# Substitutions in a minibinder against a DUF3892 protein

The target is a DUF3892 domain-containing protein from Candidatus Saccharibacteria.

Target sequence: MAVRIRAITKPEGDERYEAISHYWANDVRGILIPLERNWFIDWLDANGTYAFVSEDGDEARCDVKYNGHVRFLQTRADASRANNLLNLPRKRL

Starting binder sequence: MEREEIRRILFAAAAFEDEESKYEYLLDERIKLIKKLARKSRKARRFYRKLSKEAREAFKNGGNAEEIRKLLEKAEEFLAKLLE

Predicted structure:
């Protein structure tokens, strides 16, 4: 089952994908909850699935990337600007 | 922490809602967490004992998916109340 990410946690002013510390998704109650980056990527890998961003009925898949230091999710390059992880609402923990 | 573990279980419940092949695994994960909570709470200990007994009976009966799904829902409800 693919997972829709609805919000992100990141430092203000940092516009890098690798700066995102948490991805937010709905639980079974429909409540938005934070998922720590490493745990979430491990969970996606363990279950053979992926995360995506959805806006206006369009979906954009996220890939798992590694920059030599941290793993992170990145919206595919062919996604529209509206369907970018970095454009999602911000939430504090 | 326990709250983060509960959130992760409730997230997984949403992700696997219709995947019967995952039900036994998901139930086992919830029983393990509730067992951990039982060390600190009489309410969790009573629920753990009841849930564990019902789970063992369900598995002896061949692991009927509908029966296991009902147990998953009971465990979800219990855990969700702890976040309230």
């Amino acid at each position: 089952m693919a997972v829709r990410i609805r919000a992100i946690t990141k430092p203000e002013g940092d516009e890098r994908y690798e700066a995102i510390s948490h991805y937010w998704a709905n639980d079974v109650r429909g409540i938005l909850i934070p998922l720590e980056r490493n745990w979430f990527i491990d969970w996606l890998d363990a279950n053979g699935t992926y995360a995506f961003v959805s806006e206006d009925g369009d979906e954009a898949r996220c890939d798992v990337k590694y920059n030599g230091h941290v793993r992170f999710l990145q919206t595919r390059a062919d996604a529209s600007r509206a369907n970018n992880l970095l454009n999602l609402p911000r939430k504090r923990l | 922490m326990e709250r983060e573990e509960i959130r992760r279980i409730l997230f997984a419940a949403a992700a696997f809602e219709d995947e019967e092949s995952k039900y036994e695994y998901l139930l086992d994960e919830r029983i393990k967490l509730i067992k951990k909570l039982a060390r600190k709470s009489r309410k969790a200990r009573r629920f753990y004992r009841k849930l564990s007994k019902e789970a063992r009976e369900a598995f002896k009966n061949g692991g009927n998916a509908e029966e296991i799904r009902k147990l998953l829902e009971k465990a979800e409800e219990f855990l969700a109340k702890l976040l309230e």

All structures and binding changes here are computed predictions, not measurements.

## 1. E to I at position 4 and F to R at position 11

If tested, this double substitution should come out far behind the starting binder, our first template. Binder E4 has no steady contact, while F11, also in helix 1, nestles among target V3, A25, L35, W39, F40 and W43. The variant has no reliable pose. Putting a charge in that hydrophobic pocket is the likely cause, though the substitutions are not separated.

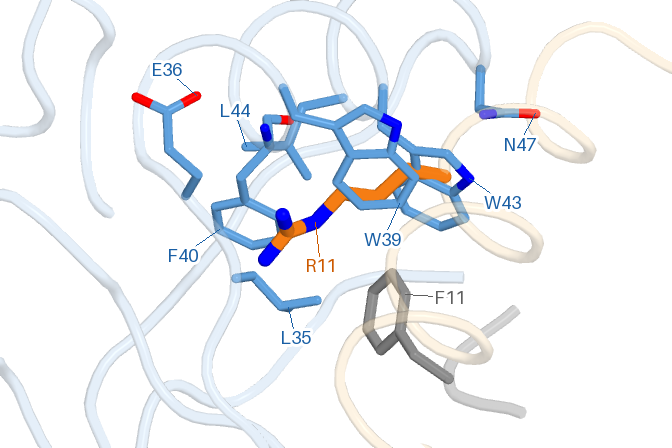
F to R at position 11, overlaid on the earlier pose near target L35, W39, F40 and W43, with the old side chain gray, the new orange and target residues blue. Each close-up shows one of several predicted models, with close polar atoms joined by dashes; the text follows the consensus of the predictions, so the two can differ.

## 2. A to I at position 12

The I12 form is predicted to grip the target more tightly, and becomes the template. Alanine only grazes target W43, whereas isoleucine rests against both W39 and W43. Covering more of these aromatic rings probably outweighs the lost contact between binder F16 and target N47.

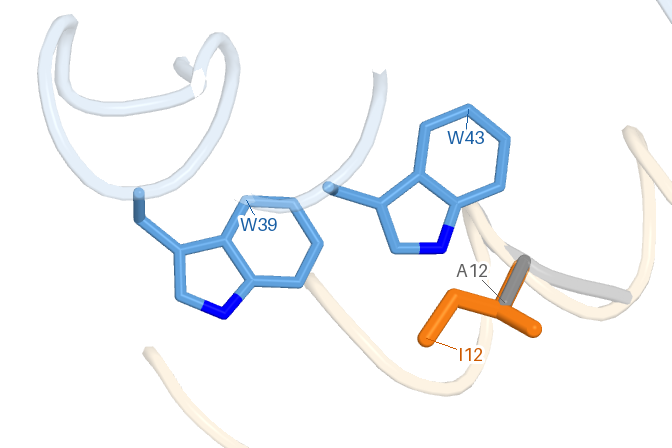
A to I at position 12, with target W39 and W43.

## 3. F to Y at position 11

I'd call this a heavy loser for predicted binding. The model finds no convincing pose, although tyrosine adds only a hydroxyl. The hydrophobic pocket around binder F11 may offer that group neither room nor a hydrogen-bond partner.

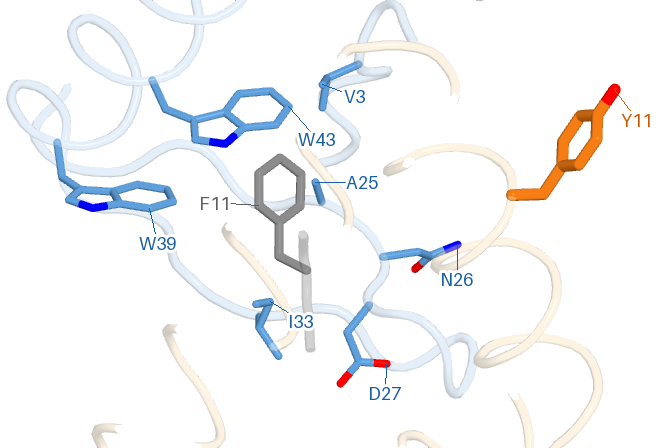
F to Y at position 11, overlaid on the earlier pose near target V3, A25, W39 and W43.

## 4. F to L at position 11

The L11 variant's modelled grip is far looser than the template's, again without a dependable pose. Leucine is hydrophobic but smaller and not flat, which suggests that the pocket needs phenylalanine's shape as well as its nonpolar character.

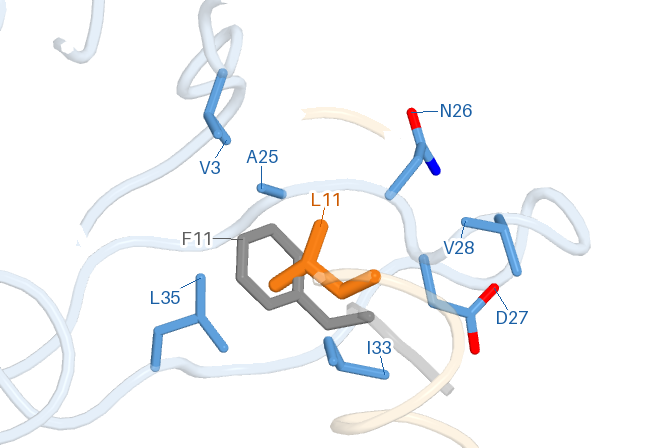
F to L at position 11, with target V3, A25, I33 and L35.

## 5. A to D at position 15

With aspartate here, predicted binding appears greatly diminished. Binder A15 lies against target W43, and the variant cannot be placed confidently. A carboxylate pressed onto that ring would probably shed water with little compensation.

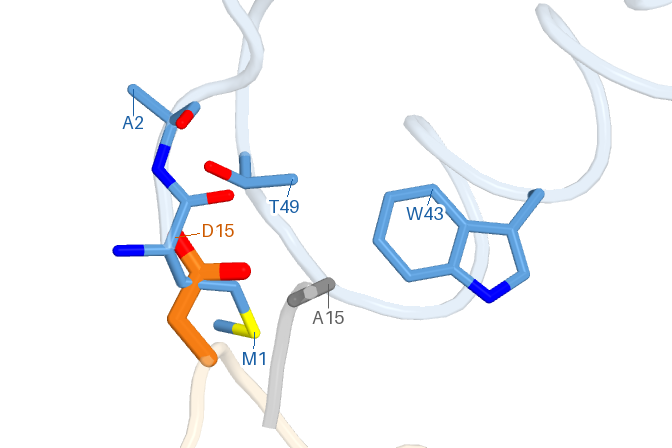
A to D at position 15, overlaid on the earlier pose near target M1, A2, W43 and T49.

## 6. E to N at position 4

If tested, this variant should come out about level with the template, which is kept. Both side chains merely brush target E36. Binder R8 gains a salt bridge to E36, perhaps because a nearby negative charge is gone, but no clear benefit follows.

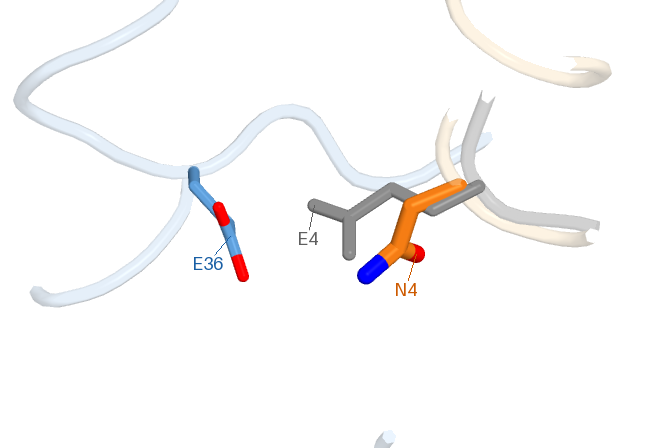
E to N at position 4, with target E36.

## 7. L to Y at position 10

The Y10 form is expected to grip much less tightly. Like leucine, tyrosine touches target D27 and V28 and keeps a backbone-to-backbone hydrogen bond with V28. It also reaches R29, while binder R7 gains target P34 and binder K22 gains V28.

However, binder F11, I12 and A14 lose target A25, W43 and D27, respectively. The larger ring may shift helix 1, trading central packing for peripheral contacts.

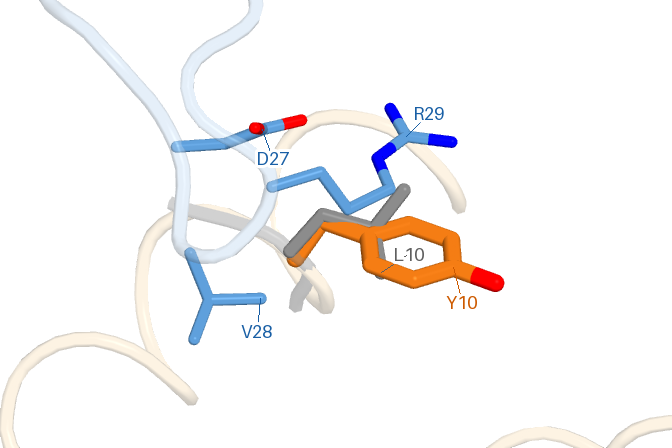
L to Y at position 10, with target D27, V28 and R29.

## 8. A to L at position 14 and E to K at position 76

I'd call this pair a major loser for modelled binding. In the template, A14 sits against target D27 and V28, and E76 in helix 4 also touches V28. No credible pose remains. Crowding at 14 or charge reversal at 76 could be responsible.

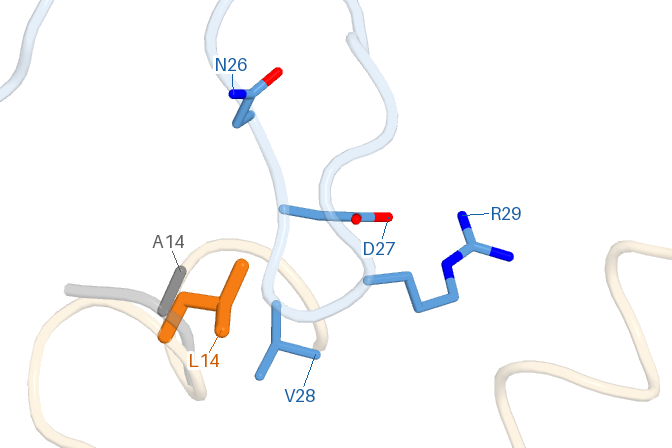
A to L at position 14, overlaid on the earlier pose near target N26, D27, V28 and R29.

## 9. E to P at position 24

This variant's predicted grip is tighter, so it becomes the template. Neither residue at this helix 2 position steadily touches the target, so contacts do not explain the gain. Proline might help by restricting the binder's backbone.

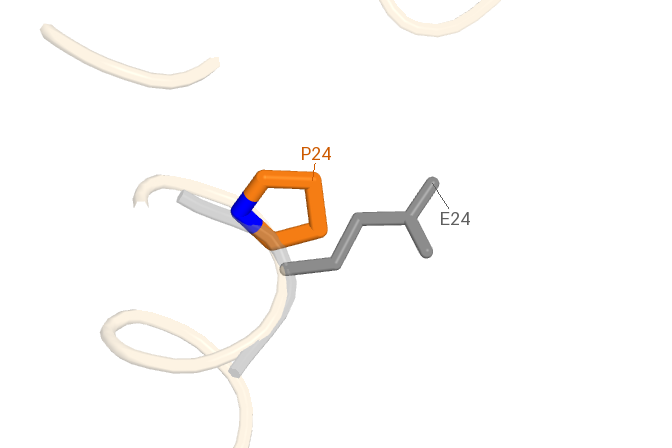
E to P at position 24, with no target residue close enough to draw.

## 10. A to L at position 14

With L14 alone, computed binding appears sharply diminished, and the pose is again uncertain. This substitution could therefore account for variant 8 by itself. The space beside target D27 and V28 seems to fit little more than alanine's methyl group.

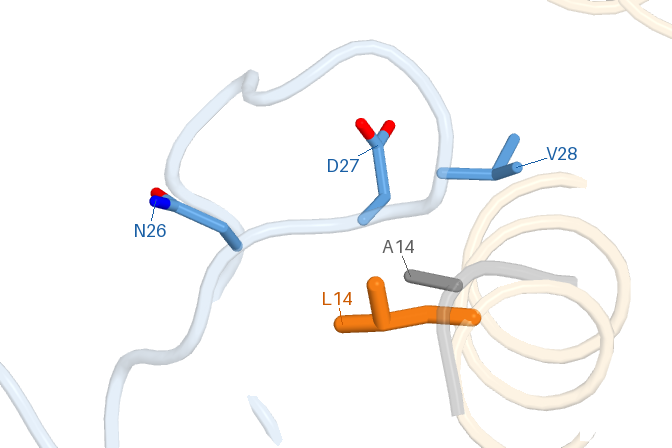
A to L at position 14, with target N26, D27 and V28.

## 11. F to M at position 16

If tested, M16 should come out behind the template. Binder F16 leans on target W43, but methionine makes no lasting contact. Binder E19 picks up target M1, apparently too little to replace the packing between aromatic rings.

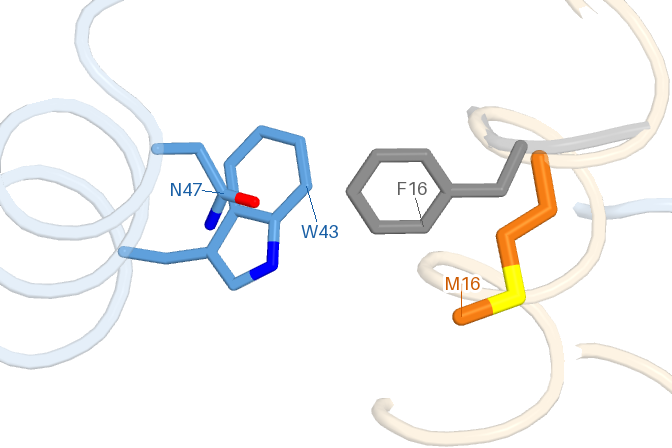
F to M at position 16, with target W43 and N47.

## 12. E to N at position 19

The N19 form is predicted to grip far less tightly. Yet asparagine settles against target M1, which glutamate only skims, so the contacts leave the loss unexplained. Removing the charge or disturbing the binder's local backbone might matter.

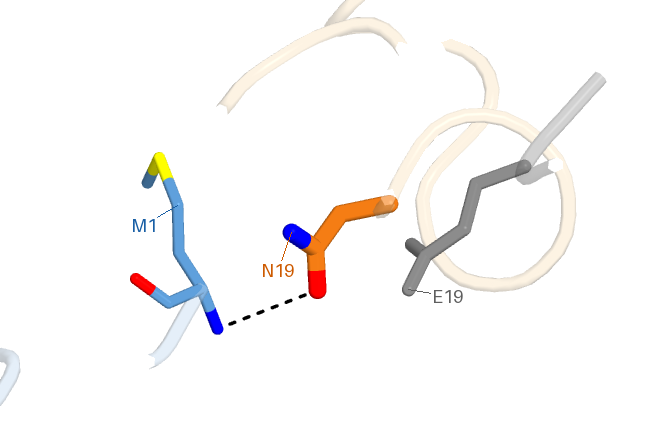
E to N at position 19 beside target M1, with the old binder overlaid on the new pose.

## 13. A to S at position 13

I'd call this a winner for predicted binding, and it becomes the template. Serine stays small enough to lie against target V28, as alanine does. No new hydrogen bond to the target appears, so the source of the gain is unclear.

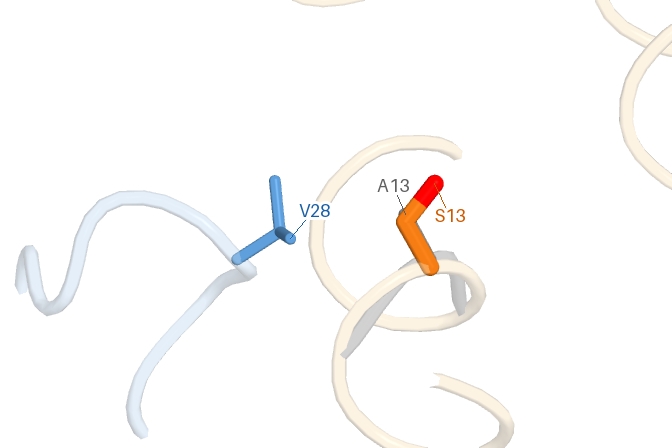
A to S at position 13, with target V28.

## 14. R to Y at position 7

The Y7 variant's computed grip is looser than before. Arginine hardly reaches target I33, while tyrosine covers I33 and P34. Binder L10, however, loses its packing against target V28. The new contacts may come at the price of a less favorable helix position.

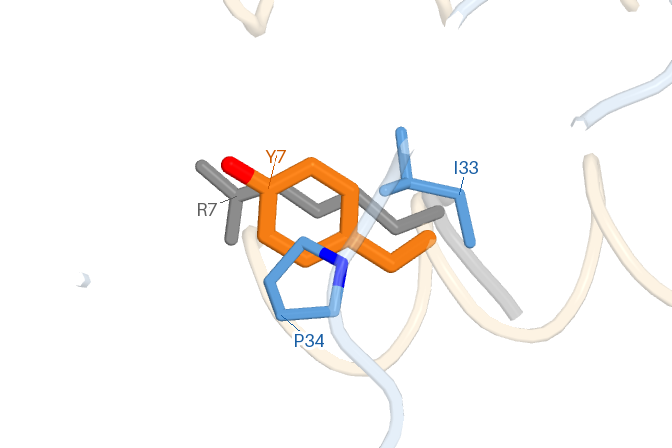
R to Y at position 7, with target I33 and P34.

## 15. A to W at position 14

In the presence of W14, predicted binding appears severely diminished, with no trustworthy pose. As with leucine, the bulk probably stops helix 1 from approaching target D27 and V28.

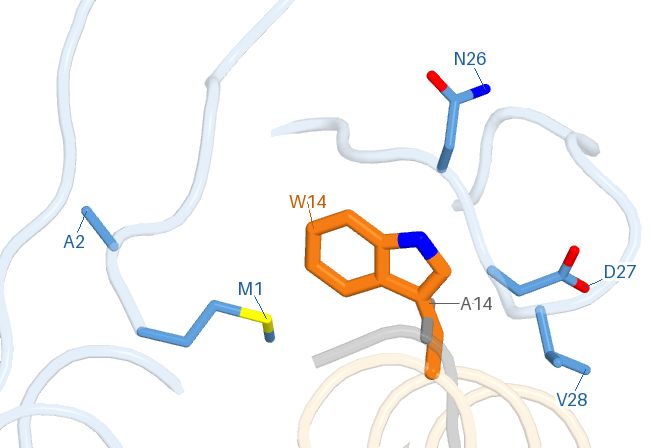
A to W at position 14, with target N26, D27 and V28.

## 16. E to N at position 76

If tested, N76 should come out roughly level with the template, which stays. The shorter side chain gives up glutamate's contact with target V28, suggesting that this contact contributes little.

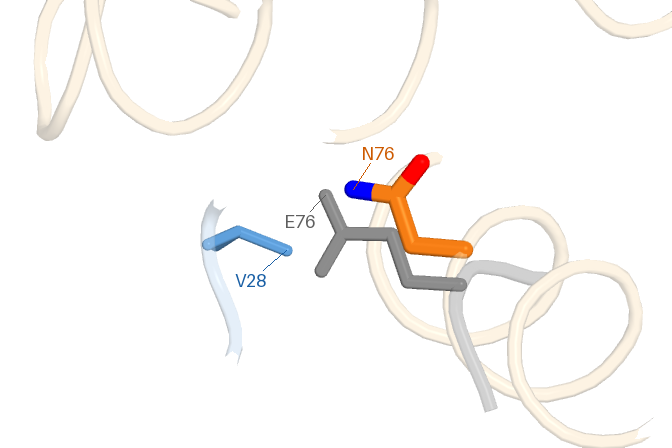
E to N at position 76, with target V28.

## 17. E to N at position 4 and A to G at position 80

This form is predicted to grip more tightly, and both substitutions are kept. Binder N4 hydrogen-bonds to target E36, where E4 has no steady contact. In helix 4, A80's packing against target R29 gives way to a hydrogen bond from the G80 backbone, perhaps because glycine allows a closer approach.

Binder R7 gains target P34 and E19 gains M1, while L10 stops packing against V28 and F16 leaves W43. N4 alone is neutral on an earlier template and G80 is never tried alone, so the credit belongs to the pair.

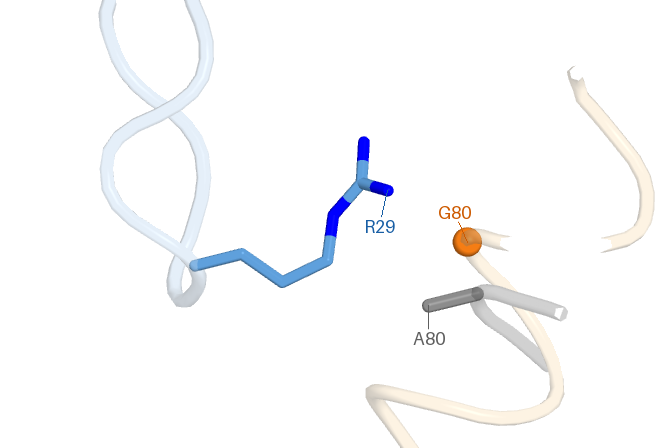
A to G at position 80, with target R29.

## What the predictions favor

Variant 17 is the best overall, carrying N4, I12, S13, P24 and G80. It has a confidently modelled interface and is predicted to bind far better than the starting design.

Final sequence: MERNEIRRILFISAAFEDEESKYPYLLDERIKLIKKLARKSRKARRFYRKLSKEAREAFKNGGNAEEIRKLLEKAEEFLGKLLE

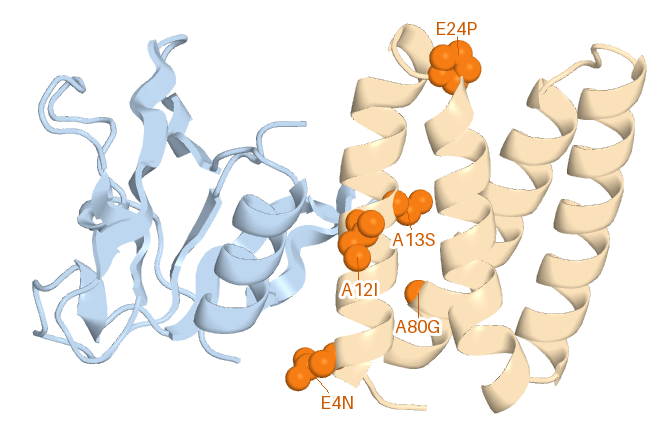
The final complex, with the target pale blue, the binder pale orange and side chains that differ from the start as orange spheres.

Helix 1 carries most of the interface. The predictions favor phenylalanine at binder position 11, in the pocket of target V3, A25, L35, W39, F40 and W43, with isoleucine at 12 covering the tryptophans. They favor small residues where the helix comes close: S13 and A14 by target V28, and A15 against W43. Binder L10 adds a backbone hydrogen bond to V28.

At the edges, the preferred design pairs binder N4 and R8 with target E36, and the G80 backbone with target R29. It keeps F16 and E19 beside target M1, and proline at 24 away from the interface.

The predictions argue against replacing F11, adding bulk at 14 or placing aspartate at 15. Tyrosine at 7 or 10 also fares worse despite its added contacts, so judge each new contact alongside the packing it displaces.